Interviewer: The target is a carrier domain-containing protein from Actinomycetes: MITVVSDEVVRTTTLDIIVDELELDIEPADVDVDADLIDVYGADSLGLIQVLARVNKQLSIRVPREQVVDLRTVTLLVQRIIEIRDGKGADQ

The starting antibody Fv, its heavy (HC) and light (LC) chains each numbered sequentially: VH: QVQLQQSGPELVRPGVSVKISCKGSGYNFTKGQLHWVKQSHAKSLEWIGVFYLRRGDANYNQKFKGRATMTVDKSSSTAYMELARLTSEDSAIYYCARMRVNPKKYQLTFYWGQGTSVTVSS VL: DIVLTQSPASLAVSLGQRATISCRASESSILLLLALMNWFQQKPGQPPKLLISARSRLQSGVPARFIGSGSGTDFSLNIHPVEEDDTAMYFCQQSFDRIWTFGGGTKLEIK

The two are predicted to dock like this:
């Protein structure tokens, strides 16, 4: 039986990965999920690609790396992960 | 409030090592990034490397790899940068810098130590 | 490796006029990471101070007469109008894969 990860697990896992991978000096709960990860949190494309790689490793949800330029907030990234989990937007 | 206090000036002979300290107050050294930067007498800035506080490891500029060693003593909130085999070209001001994210202003910022002058004299 | 070529090396500008400082990143395998050019000001005897992050985001307490712009490999800092307090060294800086690179610096003097 395959267990589908909940929206909350997606959000908490993604936040933990972002804080860890970008080496942020804040707690996951203090991340502004609507702030631009590049402009506010200093992410670069390589850092965001590595976030997506760790999401795939931990959640088995692969976001295509070419989408990284459009996924500049935690909210957008989590929405995209949930869409792929649900079988939507994977064809896009 | 974050403050970084660096150790005082060093006058050393060529061929020896110097170890510079950078003590933080107003926050602990449990996570985030601590950078080290050299400023030569020509005023140019050179990045030495970064220490990743949560992971406990460092990434060095290749120019300094093998000569620079960055460490942190978390119990005293003190970072160290040791530079070995000094020459006159290492005479410079050395800074530590802490990268911070201000969640209320949605901006990166950096807090710098006051600098440590190192003079290598024959 | 990224090299930042900053120009001019020295600039003297009359009070109230415009100062323009250019910074060009060398070509390298840069992904679509377009907005990590930072600008630092350094006054004598002080550490560098961040003025602008992410190409154009003004730091708290920095006057709006400091304007960062650019894209791709070509970036600039404009100061208009210049004031006496603007006499300083200015550095562009970029972070890529957590490696910092600095431009060579520009000395700005007010006539």
């Amino acid at each position: 039986m395959i267990t589908v990860v909940s929206d909350e697990v997606v959000r908490t896992t993604t936040l933990d990965i972002i804080v860890d991978e970008l080496e942020l000096d804040i707690e996951p709960a203090d991340v502004d999920v609507d702030a631009d990860l590049i402009d506010v949190y200093g992410a670069d494309s390589l850092g965001l690609i590595q976030v997506l790689a760790r999401v795939n490793k931990q959640l088995s949800i692969r976001v295509p790396r070419e989408q990284v330029v459009d996924l500049r907030t935690v909210t957008l990234l989590v929405q995209r992960i949930i869409e792929i989990r649900d079988g939507k937007g994977a064809d896009q | 409030q974050v403050q970084l206090q660096q150790s005082g000036p060093e006058l050393v002979r060529p061929g020896v090592s110097v170890k510079i300290s950078c003590k933080g107050s107003g926050y602990n050294f449990t996570k985030g990034q601590l950078h080290w930067v050299k400023q030569s007498h020509a005023k140019s800035l050179e990045w030495i490397g970064v220490f990743y506080l949560r992971r406990g490891d460092a990434n060095y500029n290749q120019k300094f790899k093998g000569r620079a060693t960055m460490t942190v003593d978390k119990s005293s909130s003190t970072a160290y940068m040791e530079l070995a085999r000094l020459t006159s070209e290492d005479s410079a001001i050395y800074y530590c810098a802490r990268m911070r994210v201000n969640p209320k202003k949605y901006q990166l910022t950096f807090y710098w130590g006051q600098g440590t002058s190192v003079t290598v004299s024959s | 490796d990224i090299v930042l070529t900053q120009s001019p090396a020295s600039l003297a500008v009359s009070l109230g006029q415009r100062a323009t400082i250019s910074c060009r990143a060398s070509e390298s395998s840069i992904l679509l990471l377009l907005a990590l050019m930072n600008w630092f000001q350094q006054k004598p005897g002080q550490p560098p101070k961040l003025l602008i992050s992410a190409r154009s985001r003004l730091q708290s307490g920095v006057p709006a007469r400091f304007i960062g712009s650019g894209s791709g490999t070509d970036f600039s800092l404009n100061i208009h109008p210049v004031e006496e307090d603007d006499t300083a060294m200015y550095f562009c800086q970029q972070s890529f894969d957590r490696i910092w690179t600095f431009g060579g610096g520009t000395k700005l003097e007010i006539k």

Designer: Nothing here has been made or tested; structures and binding effects alike are predictions.

Interviewer: Is HC Q33->N something I'd regret ordering, binding-wise?

Designer: Probably; predicted binding gets far worse. HC Q33 hydrogen-bonds to the target's L22 backbone and rests against E23. Asparagine keeps the amide but is one carbon shorter, so it may not reach. The mutant has no reliable placement to confirm that.

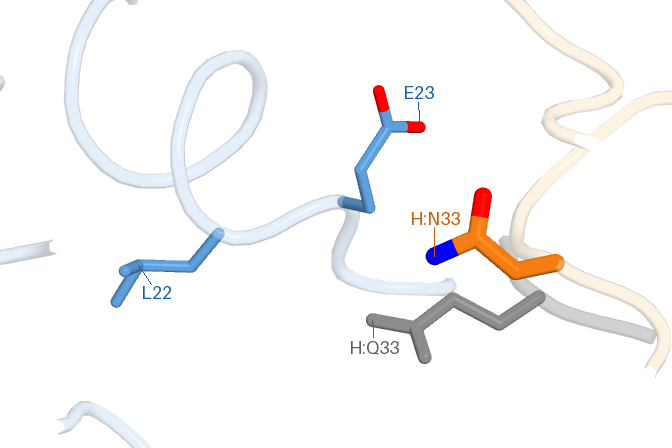
HC Q33->N overlaid on the earlier pose near target L22 and E23, with the old side chain gray, the new orange and the target blue. Throughout, dashed lines are the polar contacts of just the one model drawn; the description keeps to bonds found in a majority of the models.

Interviewer: Verdict on HC G32->K with HC V101->R?

Designer: Strongly detrimental, as modelled. HC G32 grazes target E23, L24 and D25, while HC V101 nestles against I26 and Y41. Either long, charged replacement could crowd its site, but the binding geometry becomes too uncertain to tell.

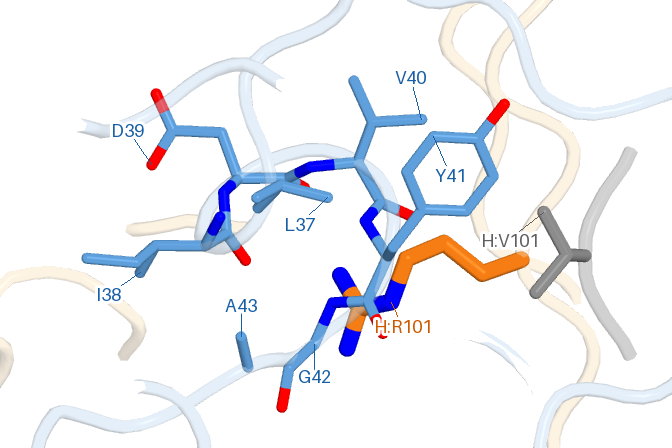
HC V101->R overlaid on the earlier pose, with target residues L37 through A43.

Interviewer: I need a binder at least as good as the working design. Does HC M99->N plus LC L33->N clear that bar?

Designer: Yes, it roughly matches it in prediction. HC position 99 goes from brushing target E23 and D25 to hydrogen-bonding with the E23 backbone. LC position 33 loses its faint touch on S45. Elsewhere, HC K31 leaves I26 and HC R98 loses its salt bridge to D25. Gains and losses may cancel, and neither substitution is kept.

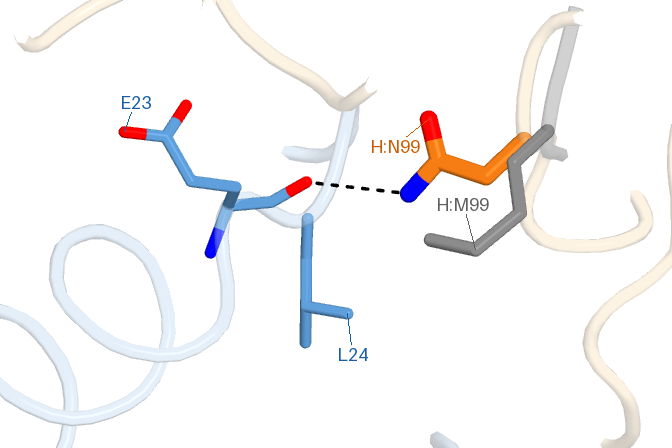
HC M99->N beside target E23 and L24.

Interviewer: Would I regret LC L32->T with LC D97->K?

Designer: Probably; computed binding drops sharply. LC L32 only skims target V69, but LC D97 makes a backbone hydrogen bond to D44 and lies against L46. Lysine might fit poorly there, or the leucine may matter more than it appears. No dependable pose separates those possibilities.

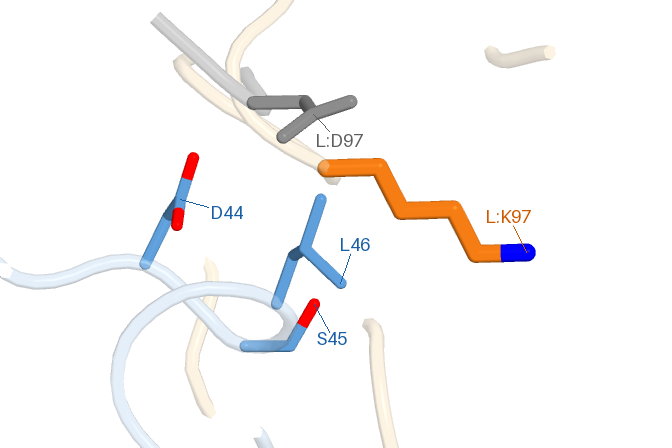
LC D97->K with target D44, S45 and L46.

Interviewer: Verdict on LC L33->A with LC R98->E?

Designer: Heavily detrimental to predicted binding, with no settled pose. LC L33 hardly meets target S45, whereas LC R98 binds E21 through both a salt bridge and a hydrogen bond to its backbone. I suspect repulsion between the two glutamates, though the pairing doesn't isolate it.

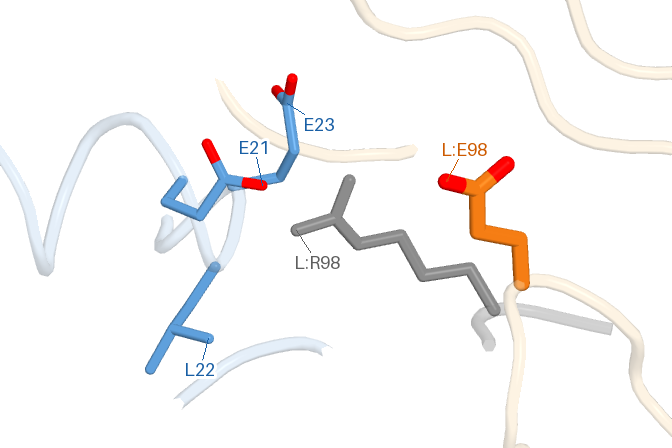
LC R98->E overlaid on the earlier pose near target E21, L22 and E23.

Interviewer: Does LC R98->N alone clear the bar?

Designer: No, it's predicted to fall far short, and its placement is unclear. Asparagine can donate hydrogen bonds, but lacks arginine's reach and charge for engaging target E21. This position seems to need a long, positive side chain.

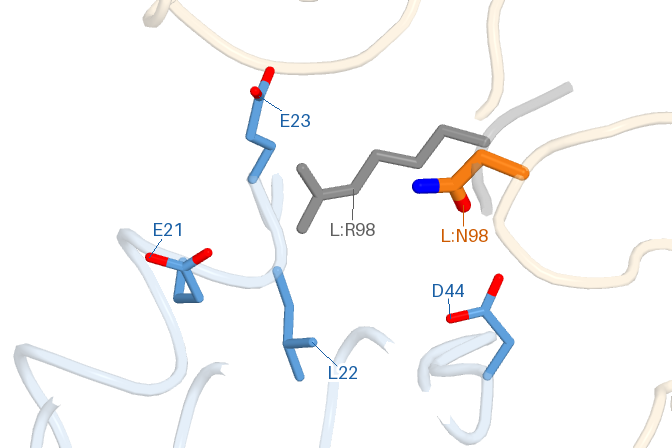
LC R98->N with target E21, L22, E23 and D44.

Interviewer: Would I regret ordering HC R98->S with LC F96->A?

Designer: Probably; expected binding is much worse, with no trustworthy pose. The mutant gives up an arginine paired with target D25 and a ring grazing D44. That salt bridge vanished earlier without net cost, so contacts alone don't explain this. Shrinking two large residues might unsettle the loops.

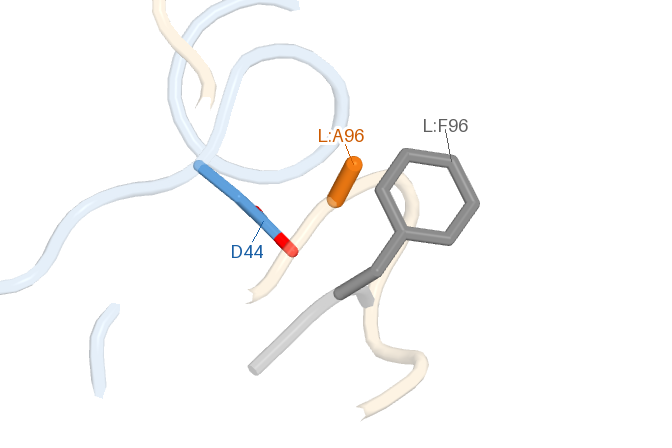
LC F96->A beside target D44.

Interviewer: Verdict on HC R55->S with LC L33->D?

Designer: Detrimental, by prediction. HC R55 leans on target E23 and forms a salt bridge that serine cannot. The aspartate, replacing a marginal contact with S45, adds negative charge near an acidic target. Either could hurt, and the pose is unresolved.

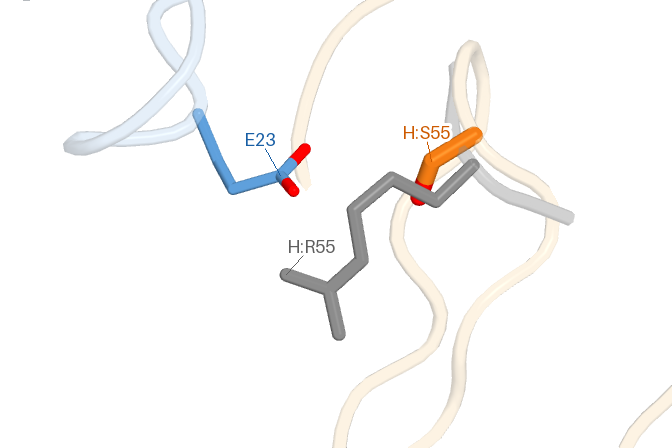
HC R55->S overlaid on the earlier pose near target E23.

Interviewer: Is LC L31->I at least as good as the working design?

Designer: Yes, it's modelled as about equal. Isoleucine stays hydrophobic but touches target S45 more lightly. Meanwhile HC R54 gains a salt bridge to E23, and HC P103 takes up contact with I26 as HC K31 loses it. With no clear gain, leucine stays.

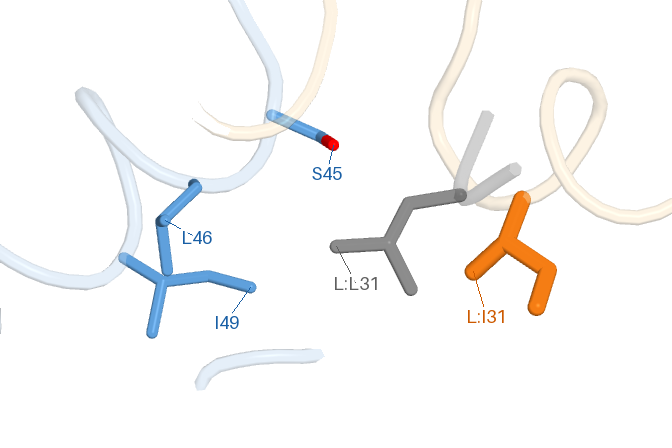
LC L31->I with target S45, L46 and I49.

Interviewer: Is HC K31->M with LC A54->N an order I'd regret?

Designer: Probably; predicted binding gets worse. HC K31 lies along target D25 and I26, hydrogen-bonds to the I26 backbone and pairs with E27. Methionine keeps similar length without the charge. LC A54 sits against D39, where asparagine may be too bulky. Without a firm pose, I can't apportion blame.

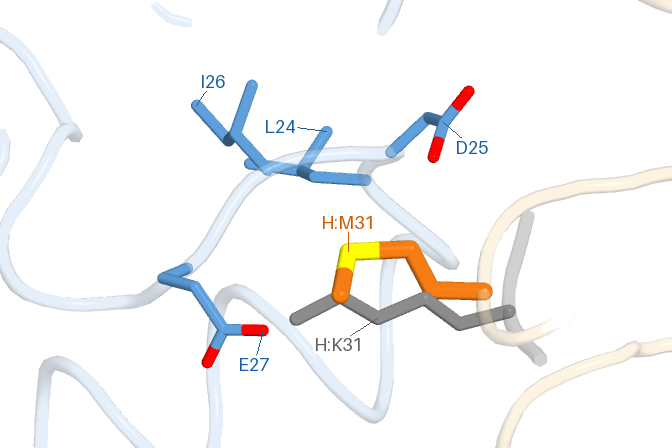
HC K31->M with target L24 through E27.

Interviewer: Verdict on HC L108->H with LC A54->T?

Designer: Detrimental in the model, with uncertain geometry. HC L108 shares a backbone-to-backbone hydrogen bond with target V40, which histidine could in principle keep. Enlarging LC A54 beside D39 features in two weaker mutants now, hinting at limited room, but it never changes alone.

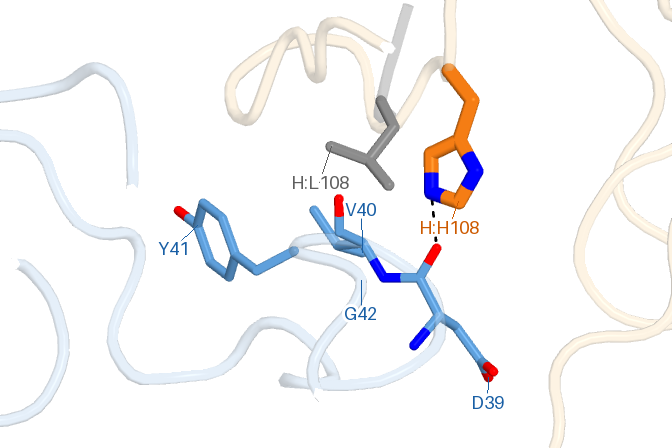
HC L108->H with target D39 through G42.

Interviewer: Does HC R54->Q with LC R98->K clear the bar?

Designer: No, its computed binding falls short, and the pose is doubtful. Glutamine gives up the charge that pairs HC R54 with target D20, while lysine keeps a positive charge for E21. The lost salt bridge is my first suspect.

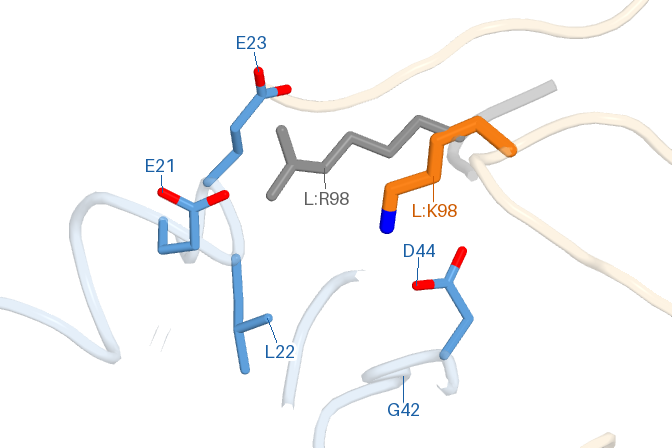
LC R98->K with target E21, L22, E23, G42 and D44.

Interviewer: Would I regret LC R98->K by itself?

Designer: No, it improves predicted binding and becomes the working design. Lysine keeps both the salt bridge to target E21 and the hydrogen bond to its backbone. LC F96 settles against D44, while HC K31 loses contact with I26. The slimmer tip may fit better. This also points to HC R54->Q as the previous mutant's liability.

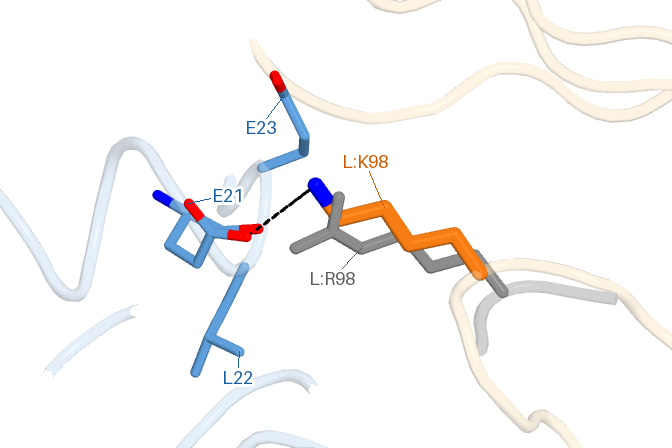
LC R98->K with target E21, L22 and E23.

Interviewer: Verdict on HC R55->G?

Designer: Severely detrimental, as computed, with no convincing placement. Glycine removes the salt bridge to target E23 and may loosen CDR-H2. Together with the serine mutant, it suggests that a positive charge matters here.

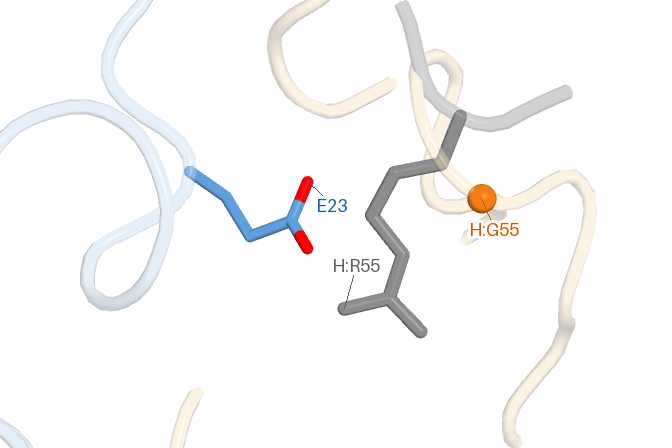
HC R55->G beside target E23.

Interviewer: Does LC F96->E with LC D97->N measure up to the working design?

Designer: Yes, it's predicted to surpass it, so both carry forward. The phenylalanine rests on target D44 and L46; glutamate instead hydrogen-bonds to S45 and its backbone. Asparagine retains the aspartate's contacts with D44 and L46 and adds a hydrogen bond to the L46 backbone. LC L31 also reaches V68, and LC L32 meets I38 and D44. Moving the negative charge to where it can accept hydrogen bonds plausibly helps, but the credit belongs to the pair.

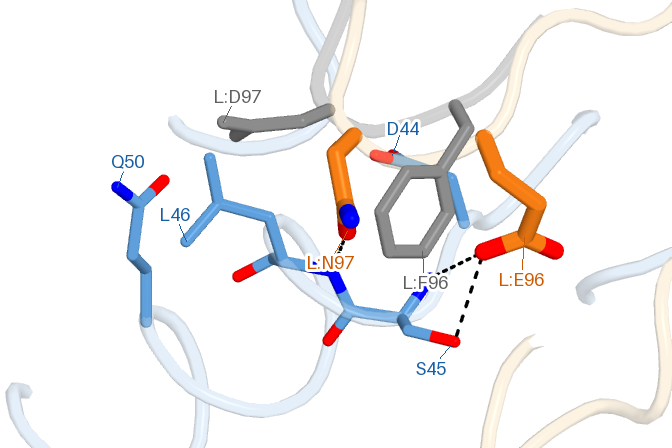
LC F96->E and LC D97->N with target D44, S45, L46 and Q50.

Interviewer: Would I regret HC R55->K with HC L108->Y?

Designer: No, modelled binding improves, and both join the working design. Lysine preserves the salt bridge to target E23 and also nestles against it. Tyrosine keeps the backbone bond to V40 and adds contact with D39 and G42. LC R57 gains contact with D39, while LC L36 leaves A43. Broader packing with the charge intact may explain the gain, though neither substitution is isolated.

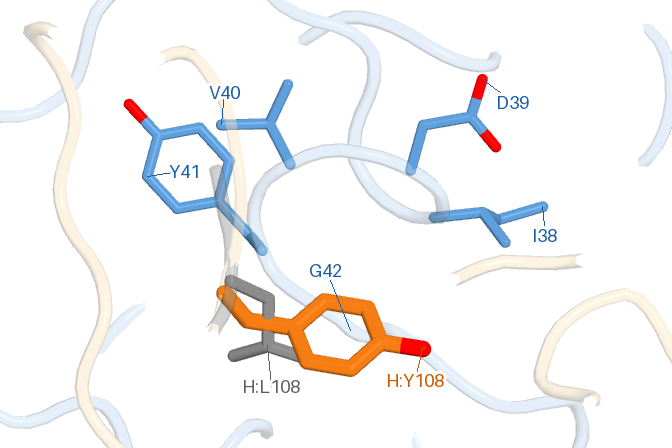
HC L108->Y with target I38 through G42.

Interviewer: Verdict on HC R54->L with LC K98->R?

Designer: Detrimental to expected binding. Leucine touches target D20 and makes a backbone hydrogen bond to E23, but loses the D20 salt bridge. By now LC K98 hydrogen-bonds to the E21 backbone, D44 and Q50. Arginine keeps the first two and drops Q50, while adding packing against D44 and L46 and a salt bridge to D44. The new contacts apparently don't compensate, consistent with earlier results at both positions.

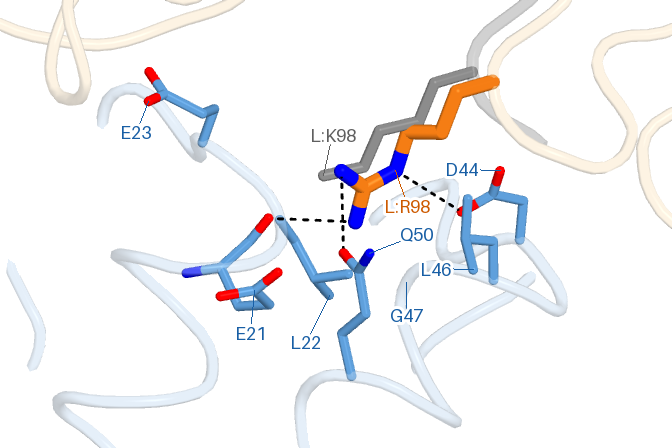
LC K98->R with target E21, D44, L46, Q50 and their neighbours.

Interviewer: Does LC L31->M clear the bar?

Designer: No, it falls short in prediction. Leucine now sits against target S45, I49 and V68; methionine holds no lasting contact. LC L32 loses D44 and L48, and LC E96 loses its bond to the S45 backbone, although LC S95 gains one to D44. A branched side chain seems to brace this region better than a flexible one.

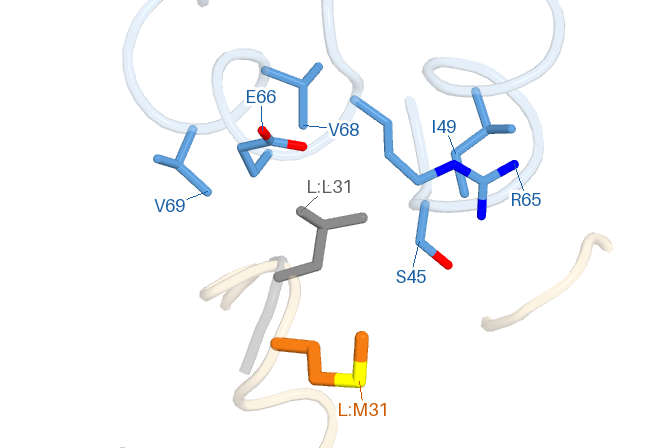
LC L31->M with target S45, I49, R65, E66, V68 and V69.

Interviewer: Which design comes out best overall?

Designer: The one carrying HC R55->K, HC L108->Y, LC F96->E, LC D97->N and LC R98->K. It's predicted to bind far better than the start, with a confidently modelled interface: VH: QVQLQQSGPELVRPGVSVKISCKGSGYNFTKGQLHWVKQSHAKSLEWIGVFYLRKGDANYNQKFKGRATMTVDKSSSTAYMELARLTSEDSAIYYCARMRVNPKKYQYTFYWGQGTSVTVSS VL: DIVLTQSPASLAVSLGQRATISCRASESSILLLLALMNWFQQKPGQPPKLLISARSRLQSGVPARFIGSGSGTDFSLNIHPVEEDDTAMYFCQQSENKIWTFGGGTKLEIK

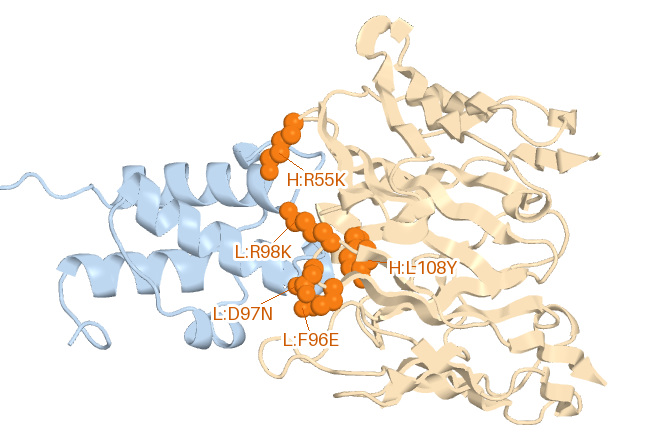
The final complex, target pale blue and binder pale orange, with changed side chains as orange spheres.

Interviewer: What does this target want from a binder?

Designer: The predictions favor positive side chains along its acidic stretch: HC R54 at D20, HC K55 at E23, HC R100 at D25 and HC K31 at E27. They also favor hydrogen bonders with enough reach, namely HC Q33 for the L22 backbone and LC K98 for the E21 backbone and Q50. Around target D44 to L46, the polar pair LC E96 and LC N97 does well.

Hydrophobic and aromatic residues cover the rest: HC V101 on target I26 and Y41, HC Y106 and HC Y108 around V40, and LC L31 and LC L32 across I38, L48, I49 and V68.

The models argue against shortening HC Q33, stripping the charge from HC 55 or LC 98, and putting methionine at LC 31. More tentatively, since the evidence comes from paired substitutions, avoid neutralizing HC R54 or enlarging LC A54.